# Side-chain requirements of a nanobody designed against HicB

The target was HicB from Gammaproteobacteria, annotated as a pilus assembly protein. Its site combined a largely nonpolar helical face, an adjoining loop and strand with accessible backbone, and charged residues around the rim.

Target sequence: MKDSDRYHKWVEWSDEDQVYVGKCPDLITGIHGGDPVALYSELCAVVEDVIIHFQAEARSLPAAKVRPMREVA

Starting nanobody (VHH) sequence: QVQLQESGGGLVQAGGSLRLSCATSTHLSSLRSMAWFRQAPGKEREFVAVLGVRLSLTDYANSVKNRFTISRDNAKNTVYLQMNSLKPEDTAVYYCAASRRRYITRFPEFYDNWGQGTQVTVSS

The two are predicted to dock like this:
Amino acid sequence: MKDSDRYHKWVEWSDEDQVYVGKCPDLITGIHGGDPVALYSELCAVVEDVIIHFQAEARSLPAAKVRPMREVA
Amino acid sequence: QVQLQESGGGLVQAGGSLRLSCATSTHLSSLRSMAWFRQAPGKEREFVAVLGVRLSLTDYANSVKNRFTISRDNAKNTVYLQMNSLKPEDTAVYYCAASRRRYITRFPEFYDNWGQGTQVTVSS
């Protein structure tokens, strides 16, 4: 299991910008693209690069706080 | 190397407003994201706000949501931070930062260009 697997990642459509946005809020605010499948692959690669950067600087990874939407009352 | 110059800081009463400006030496379109960070004495530098230059995508620290607004003027190559309902805990040196990375982030180590900072002091 890779370190990046602990962080929730997703791709969504932005009506405002008319483009797909990839998100991983614990590590990045976003990335964008026109092909949602390719964008998810890029998102995973970007998240890996961010983790490698933290590790190269001997810093603790941010906590994985963001979760998939929970059911609410 | 992009040069960033903050302005608009000062002394203000709690509940007041200020608008910070960050002028860049390059066209905003050559950048991917612009962010504001702040640092109070004896504390770590903290994320405030970020915008994606080419998108409507913005993000804010929870402590400033609904009080601060990041915006830009492409014609002036300037990014703004409108700060409303200021509190004493907002007292800090505010820094503008810029990045050309494809992704937008709230972590300061991913920003390669920084301004000198502008002091904001909020009196109680």

Residues were numbered sequentially along each chain, without an antibody numbering scheme. All structures were models, and computation, not experiment, decided whether a mutation strengthened, weakened or maintained binding.

In the starting model, the nanobody's CDR2 loop met target Glu16, Asp17, Thr29 and His32. Its CDR3 loop ran along the target segment from Leu27 to His32 and across the helix bearing Glu42, Val46, Val50, His53 and Phe54. This design served as the first lead, and each new design was made from the current lead and compared with it.

## 1. Ser56 and Phe110

With asparagine in place of Ser56 and threonine in place of Phe110, the nanobody came out behind in the prediction and was set aside. Ser56 had hydrogen-bonded to target Glu16 and Asp17, while Phe110 had rested against target Val50, His53 and Phe54. The variant could not be placed reliably. Threonine would cover less of the helix than a phenyl ring, a plausible cost, although either mutation could have been responsible.

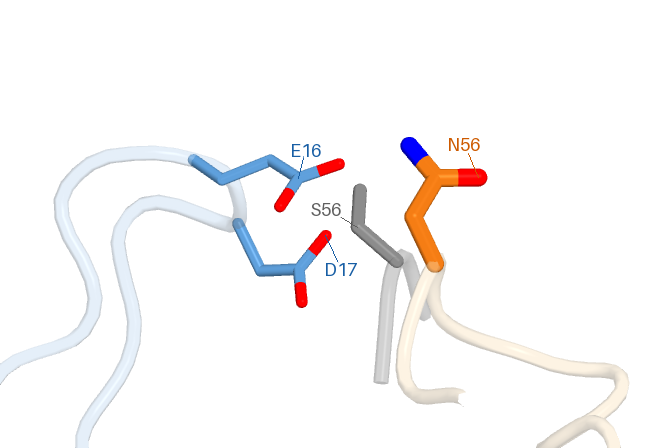
Asparagine in place of Ser56 beside target Glu16 and Asp17, with the old side chain gray, the new one orange and target residues blue. Dashes in these pictures mark polar contacts in a single prediction; the text follows the consensus of the predictions, so the two can differ.

## 2. Arg106

Lysine in place of Arg106 left predicted binding essentially unchanged, and the current lead stood. Both side chains only grazed target Thr29, suggesting that this exchange of positive residues lay at the margin of the interface. A hydrogen bond from nanobody Asp59 to Thr29 disappeared without evident penalty.

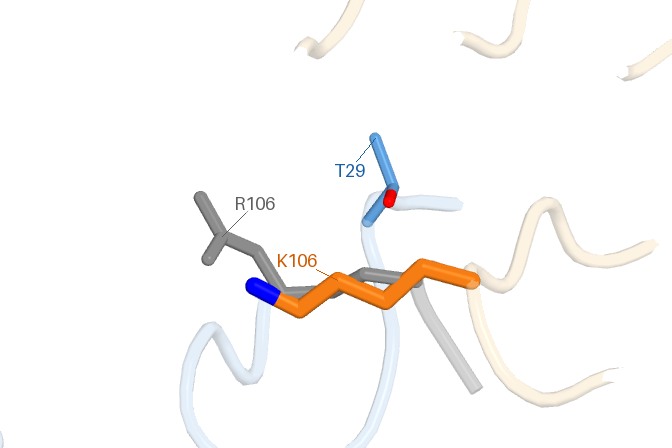
Lysine in place of Arg106 near target Thr29.

## 3. Tyr103 and Glu109

Arginine in place of Tyr103, together with tryptophan in place of Glu109, reduced predicted binding, and neither was kept. Tyr103 had lain against target Ile28, Val46 and Val50. Arginine retained Val46, reached Ile31 and formed a salt bridge with Asp49. Tryptophan met target Val50 and His53 but gave up the glutamate's salt bridge to Arg59, which paired with nanobody Glu44 instead.

Nearby, nanobody Phe110 lost contact with target His53 and Phe54. The new interactions apparently did not repay the disturbed nonpolar packing.

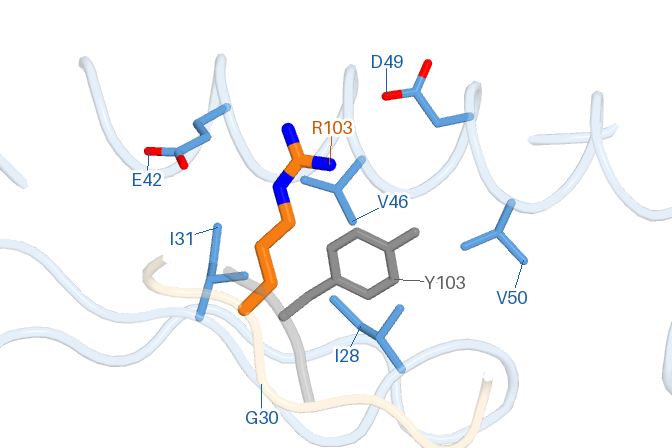
Arginine in place of Tyr103 among target residues including Ile28, Ile31, Val46, Asp49 and Val50.

## 4. Tyr103 and Ile104

A design carrying threonine in place of Tyr103 and asparagine in place of Ile104 came out far behind in the prediction and was dropped. No dependable model of the complex emerged. In the current lead, Tyr103 covered nonpolar target side chains, while Ile104 formed backbone hydrogen bonds with target Thr29 and Gly30. Small polar replacements may have removed the packing that supported this backbone pairing.

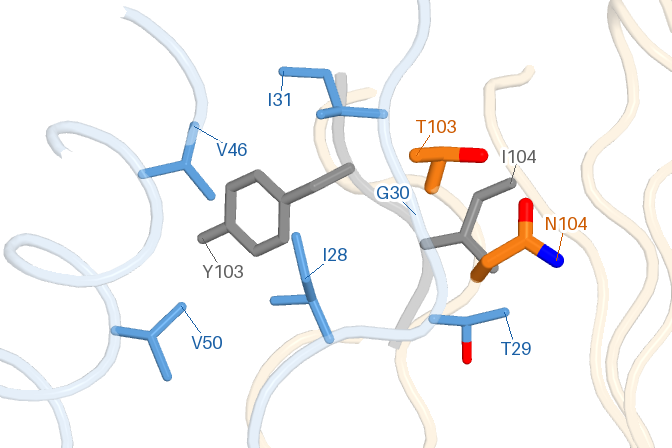
Threonine in place of Tyr103 and asparagine in place of Ile104, overlaid on the earlier pose near target Ile28, Thr29, Gly30, Val46 and Val50.

## 5. Arg102 and Tyr103

With tyrosine in place of Arg102 and serine in place of Tyr103, predicted binding was greatly reduced, so the current lead remained. Arg102 had made a salt bridge with target Glu42 and a hydrogen bond to the backbone of His32. Tyrosine lacks that charge, and serine lacks the ring that had covered target Ile28, Val46 and Val50. Either loss could have mattered, but the variant's position on the target was too uncertain to interpret.

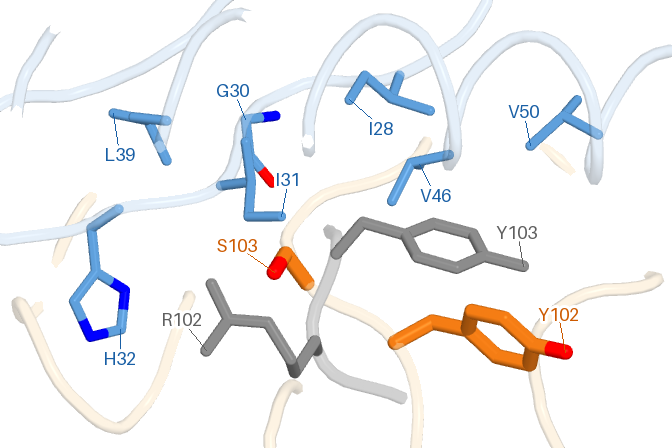
Tyrosine in place of Arg102 and serine in place of Tyr103, overlaid on the earlier pose near target Ile28, His32, Leu39, Val46 and Val50.

## 6. Leu55 and Arg102

Glutamine in place of Leu55 and tyrosine in place of Arg102 put the design far behind in the prediction, and it was discarded. Leu55 had leaned against target Asp17 and His32. The variant had no credible binding arrangement even though Tyr103 was intact. This was consistent with a need for the bridge from Arg102 to target Glu42, though the polar glutamine may also have contributed.

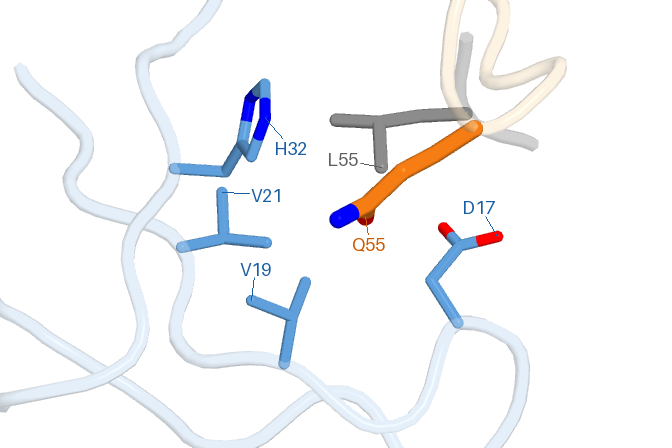
Glutamine in place of Leu55, overlaid on the earlier pose beside target Asp17, Val19, Val21 and His32.

## 7. Tyr103

Phenylalanine in place of Tyr103 improved predicted binding, and this design became the current lead. Both rings touched target Ile28, Val46 and Val50, so the contacts alone did not explain the gain. The only chemical difference was the loss of a hydroxyl group, which was probably costly to remove from water in such nonpolar surroundings.

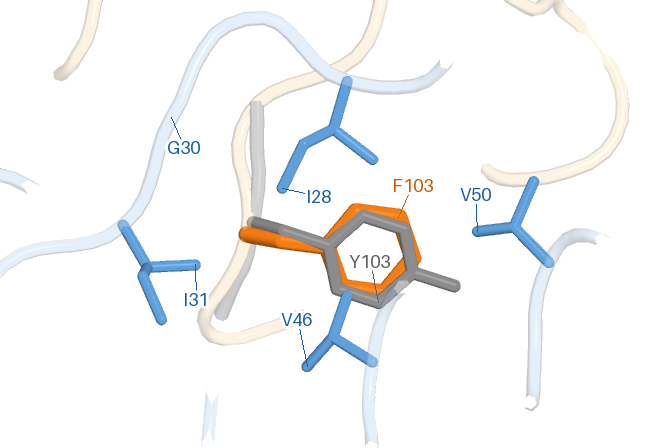
Phenylalanine in place of Tyr103 with target Ile28, Gly30, Ile31, Val46 and Val50.

## 8. Glu109

Proline in place of Glu109 came out about level in the prediction and was not adopted. It preserved the contact with target His53 but lost the salt bridge to Arg59. That charge pair therefore seemed to contribute little overall, as is common where water competes at the edge of an interface.

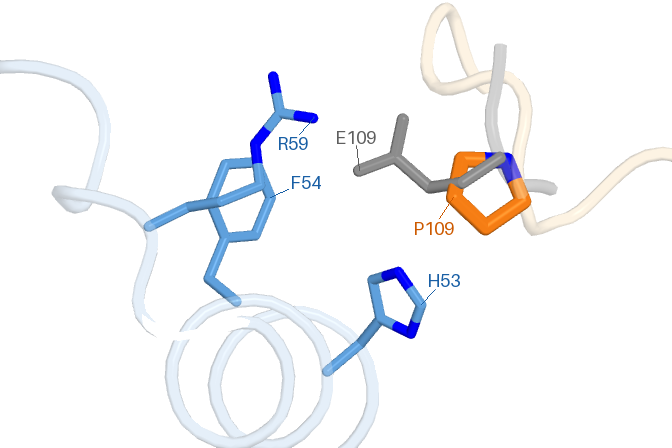
Proline in place of Glu109 near target His53, Phe54 and Arg59.

## 9. Leu55 and Ser56

With isoleucine in place of Leu55 and histidine in place of Ser56, the design came out ahead in the prediction, and both mutations were carried forward. Isoleucine kept leucine's contacts with target Asp17 and His32. Histidine lost serine's hydrogen bond to target Glu16, retained the bonding to Asp17 and lay against both acidic residues. Broader coverage of this loop may have helped, but the two mutations were not tested separately.

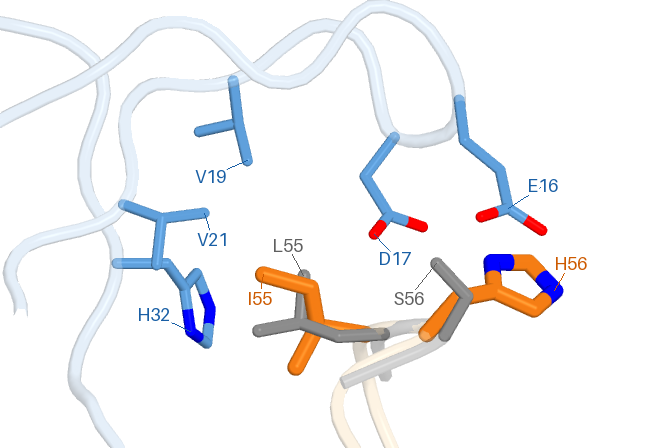
Isoleucine in place of Leu55 and histidine in place of Ser56 with target Glu16, Asp17, Val19, Val21 and His32.

## 10. Phe103 and Ile104

Threonine in place of Phe103 and leucine in place of Ile104 sharply reduced predicted binding, leaving the current lead as it was. Leucine maintained the backbone pairing with target Thr29 and Gly30. Threonine touched target Ile28, Ile31 and Val46 but fell short of target Val50. Loss of the ring was the more visible change, although a cost from leucine could not be excluded.

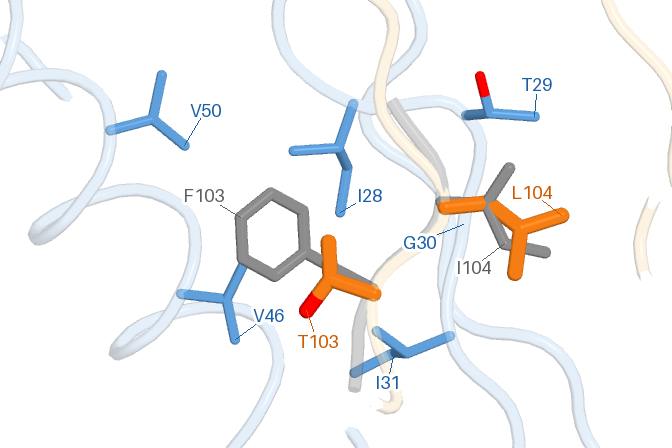
Threonine in place of Phe103 and leucine in place of Ile104 near target Ile28 to Ile31, Val46 and Val50.

## 11. Thr105

Isoleucine in place of Thr105 came out ahead in the prediction and entered the current lead. Threonine had only brushed target Leu27 and Thr29, whereas isoleucine settled against Ile28 and Val50. The larger, wholly nonpolar side chain appeared to extend the hydrophobic cluster around nanobody Phe103.

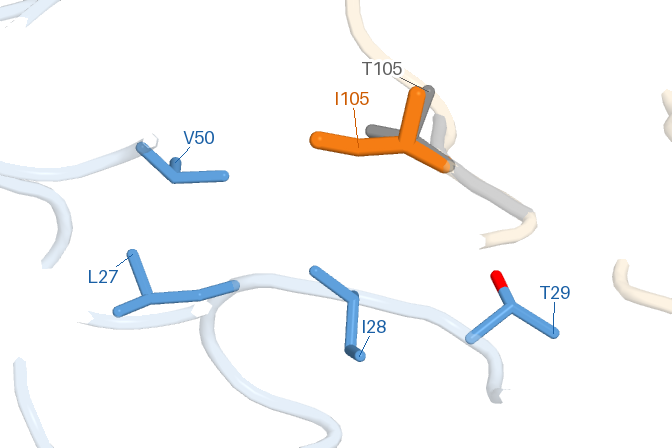
Isoleucine in place of Thr105 beside target Leu27, Ile28, Thr29 and Val50.

## 12. Phe107 and Glu109

When valine in place of Phe107 was combined with aspartate in place of Glu109, predicted binding improved, and both were retained. Valine stayed against target Phe54 but relinquished Leu27 and Pro62. Aspartate kept the salt bridge to target Arg59 and added a hydrogen bond to His53, while lying near the similarly charged Glu57. The new bond may have helped, but these mixed changes did not clearly explain the gain or show which mutation supplied it.

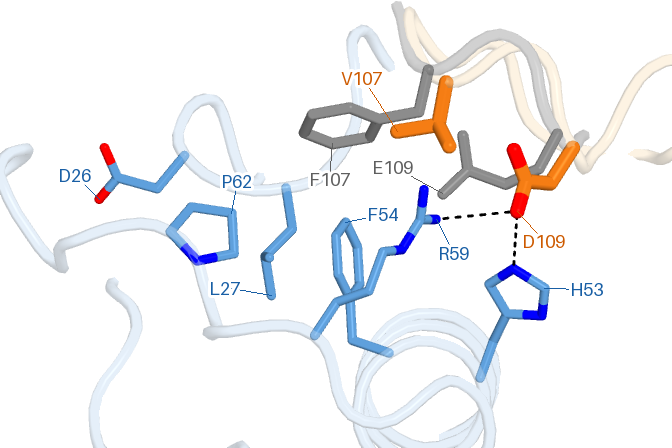
Valine in place of Phe107 and aspartate in place of Glu109 near target Leu27, His53, Phe54, Arg59 and Pro62.

## 13. Asp59 and Arg102

A nanobody with glycine in place of Asp59 and tyrosine in place of Arg102 fell far behind in the prediction and was not kept. Asp59 had hydrogen-bonded to target Thr29, and Arg102 had engaged target Ile31, His32 and Glu42. Like every design containing Tyr102, this one could not be positioned with confidence. The pattern implicated loss of the arginine, although another mutation always accompanied it.

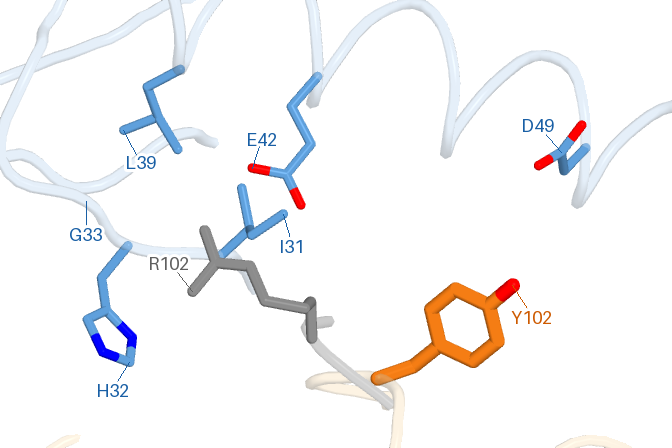
Tyrosine in place of Arg102, overlaid on the earlier pose near target Ile31, His32, Leu39 and Glu42.

## 14. Phe103 and Ile104

Valine in place of Phe103, with alanine in place of Ile104, greatly reduced predicted binding, and the current lead stood. Phe103 had spanned target Ile28, Ile31, Val46 and Val50, while Ile104 had rested on Thr29. The variant's contacts could not be established. Shortening both side chains presumably removed too much nonpolar surface from the centre of the interface.

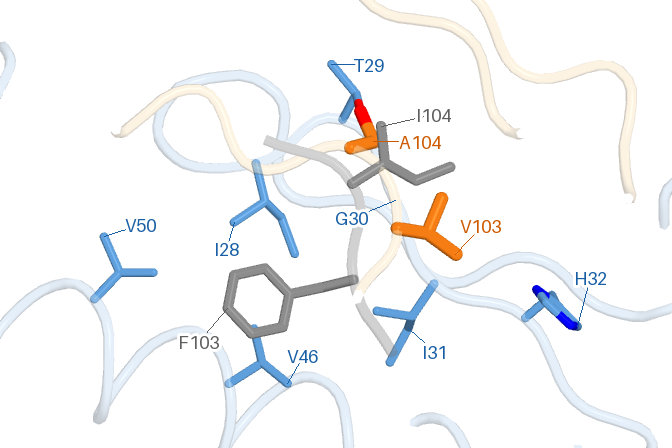
Valine in place of Phe103 and alanine in place of Ile104 with target Ile28 to His32, Val46 and Val50.

## 15. Ile55 and Ile105

With asparagine in place of Ile55 and threonine in place of Ile105, the design came out far behind in the prediction and was set aside. Asparagine exchanged packing against target Asp17 and His32 for a hydrogen bond to His32. Threonine withdrew from target Ile28 and Val50, undoing the favorable mutation of design 11, which probably explained part of the decline. Nanobody Leu57 and Arg102 also lost contact with target Thr29 and Ile31, respectively.

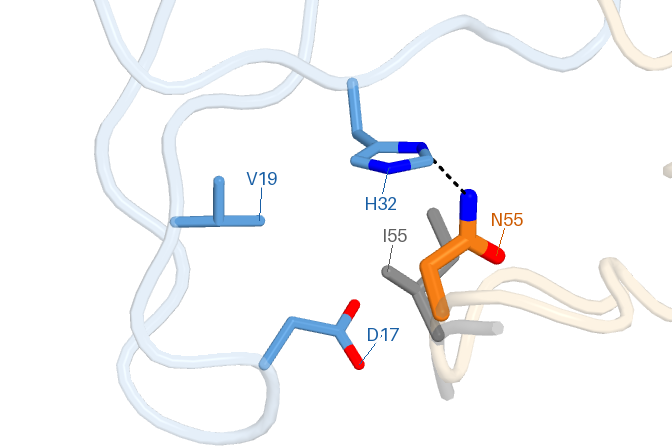
Asparagine in place of Ile55 beside target Asp17, Val19 and His32.

## 16. Phe103 and Ile104

Leucine in place of Phe103 and phenylalanine in place of Ile104 left predicted binding much reduced, and neither was adopted. Leucine failed to reach target Val50. Phe104 preserved the backbone pairing and added contacts with target Gly30 and His32, while nanobody Asp109 lost its bridge to target Arg59. A ring at position 104 apparently could not stand in for one at 103, and its bulk may have carried a cost of its own.

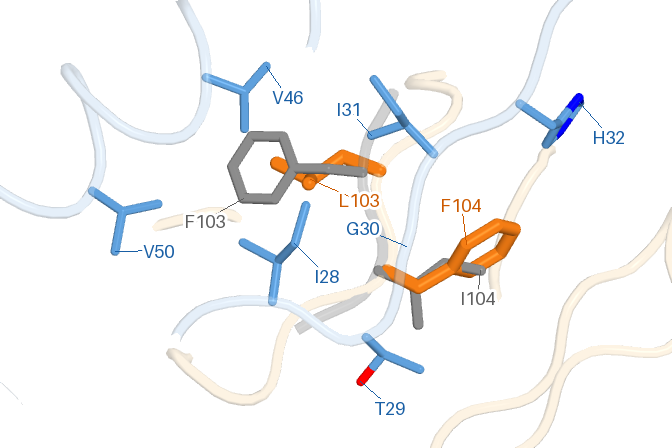
Leucine in place of Phe103 and phenylalanine in place of Ile104 with target Ile28 to His32, Val46 and Val50.

## 17. Ile105

Valine in place of Ile105 came out behind in the prediction, so isoleucine stayed. Shorter by one carbon, valine touched target Ile28 but no longer Val50. Nanobody Phe103 also lost target Ile28, and Arg102 lost Ile31. New hydrogen bonds from nanobody Arg106 to target Thr29 and the Pro25 backbone did not make up the difference, suggesting that position 105 needed reach as well as nonpolar character.

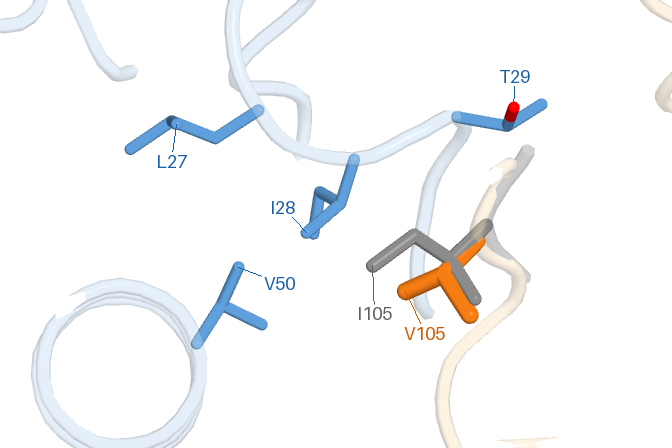
Valine in place of Ile105 beside target Leu27, Ile28, Thr29 and Val50.

## The resulting design and the target's preferences

Design 12 was the best overall and came out far ahead of the starting nanobody in the prediction, with a confidently modelled interface. Its accumulated mutations gave it Ile55, His56, Phe103, Ile105, Val107 and Asp109.

Final sequence: QVQLQESGGGLVQAGGSLRLSCATSTHLSSLRSMAWFRQAPGKEREFVAVLGVRIHLTDYANSVKNRFTISRDNAKNTVYLQMNSLKPEDTAVYYCAASRRRFIIRVPDFYDNWGQGTQVTVSS

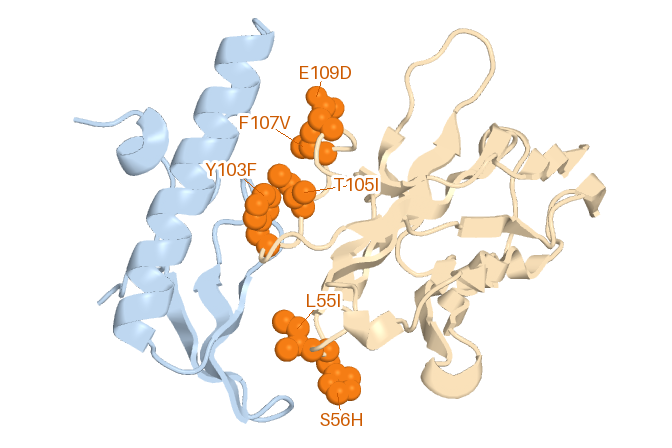
The whole final complex, with the target pale blue, the nanobody pale orange and side chains that differ from the start as orange spheres.

The predictions favored close nonpolar coverage of target Ile28, Ile31, Val46 and Val50. The clearest evidence came from single mutations in the nanobody: phenylalanine surpassed tyrosine at 103, and isoleucine surpassed threonine and valine at 105. Around this core, the favored designs kept Ile104 paired with the target backbone, Arg102 bridged to target Glu42 and Phe110 against the helix. They also combined a branched nonpolar residue at 55 with a hydrogen-bonding residue at 56, facing the target's acidic loop. The rim was more permissive, accepting lysine at nanobody position 106, proline at 109, or valine at 107 together with aspartate at 109.

The predictions argued against shortening Ile105 and, on the evidence of paired mutations only, against nonaromatic residues at 103, replacements for Ile104, tyrosine at 102, polar amides at 55 and threonine at 110. Extra hydrogen bonds or salt bridges did not rescue predicted binding in designs that gave up the central nonpolar packing.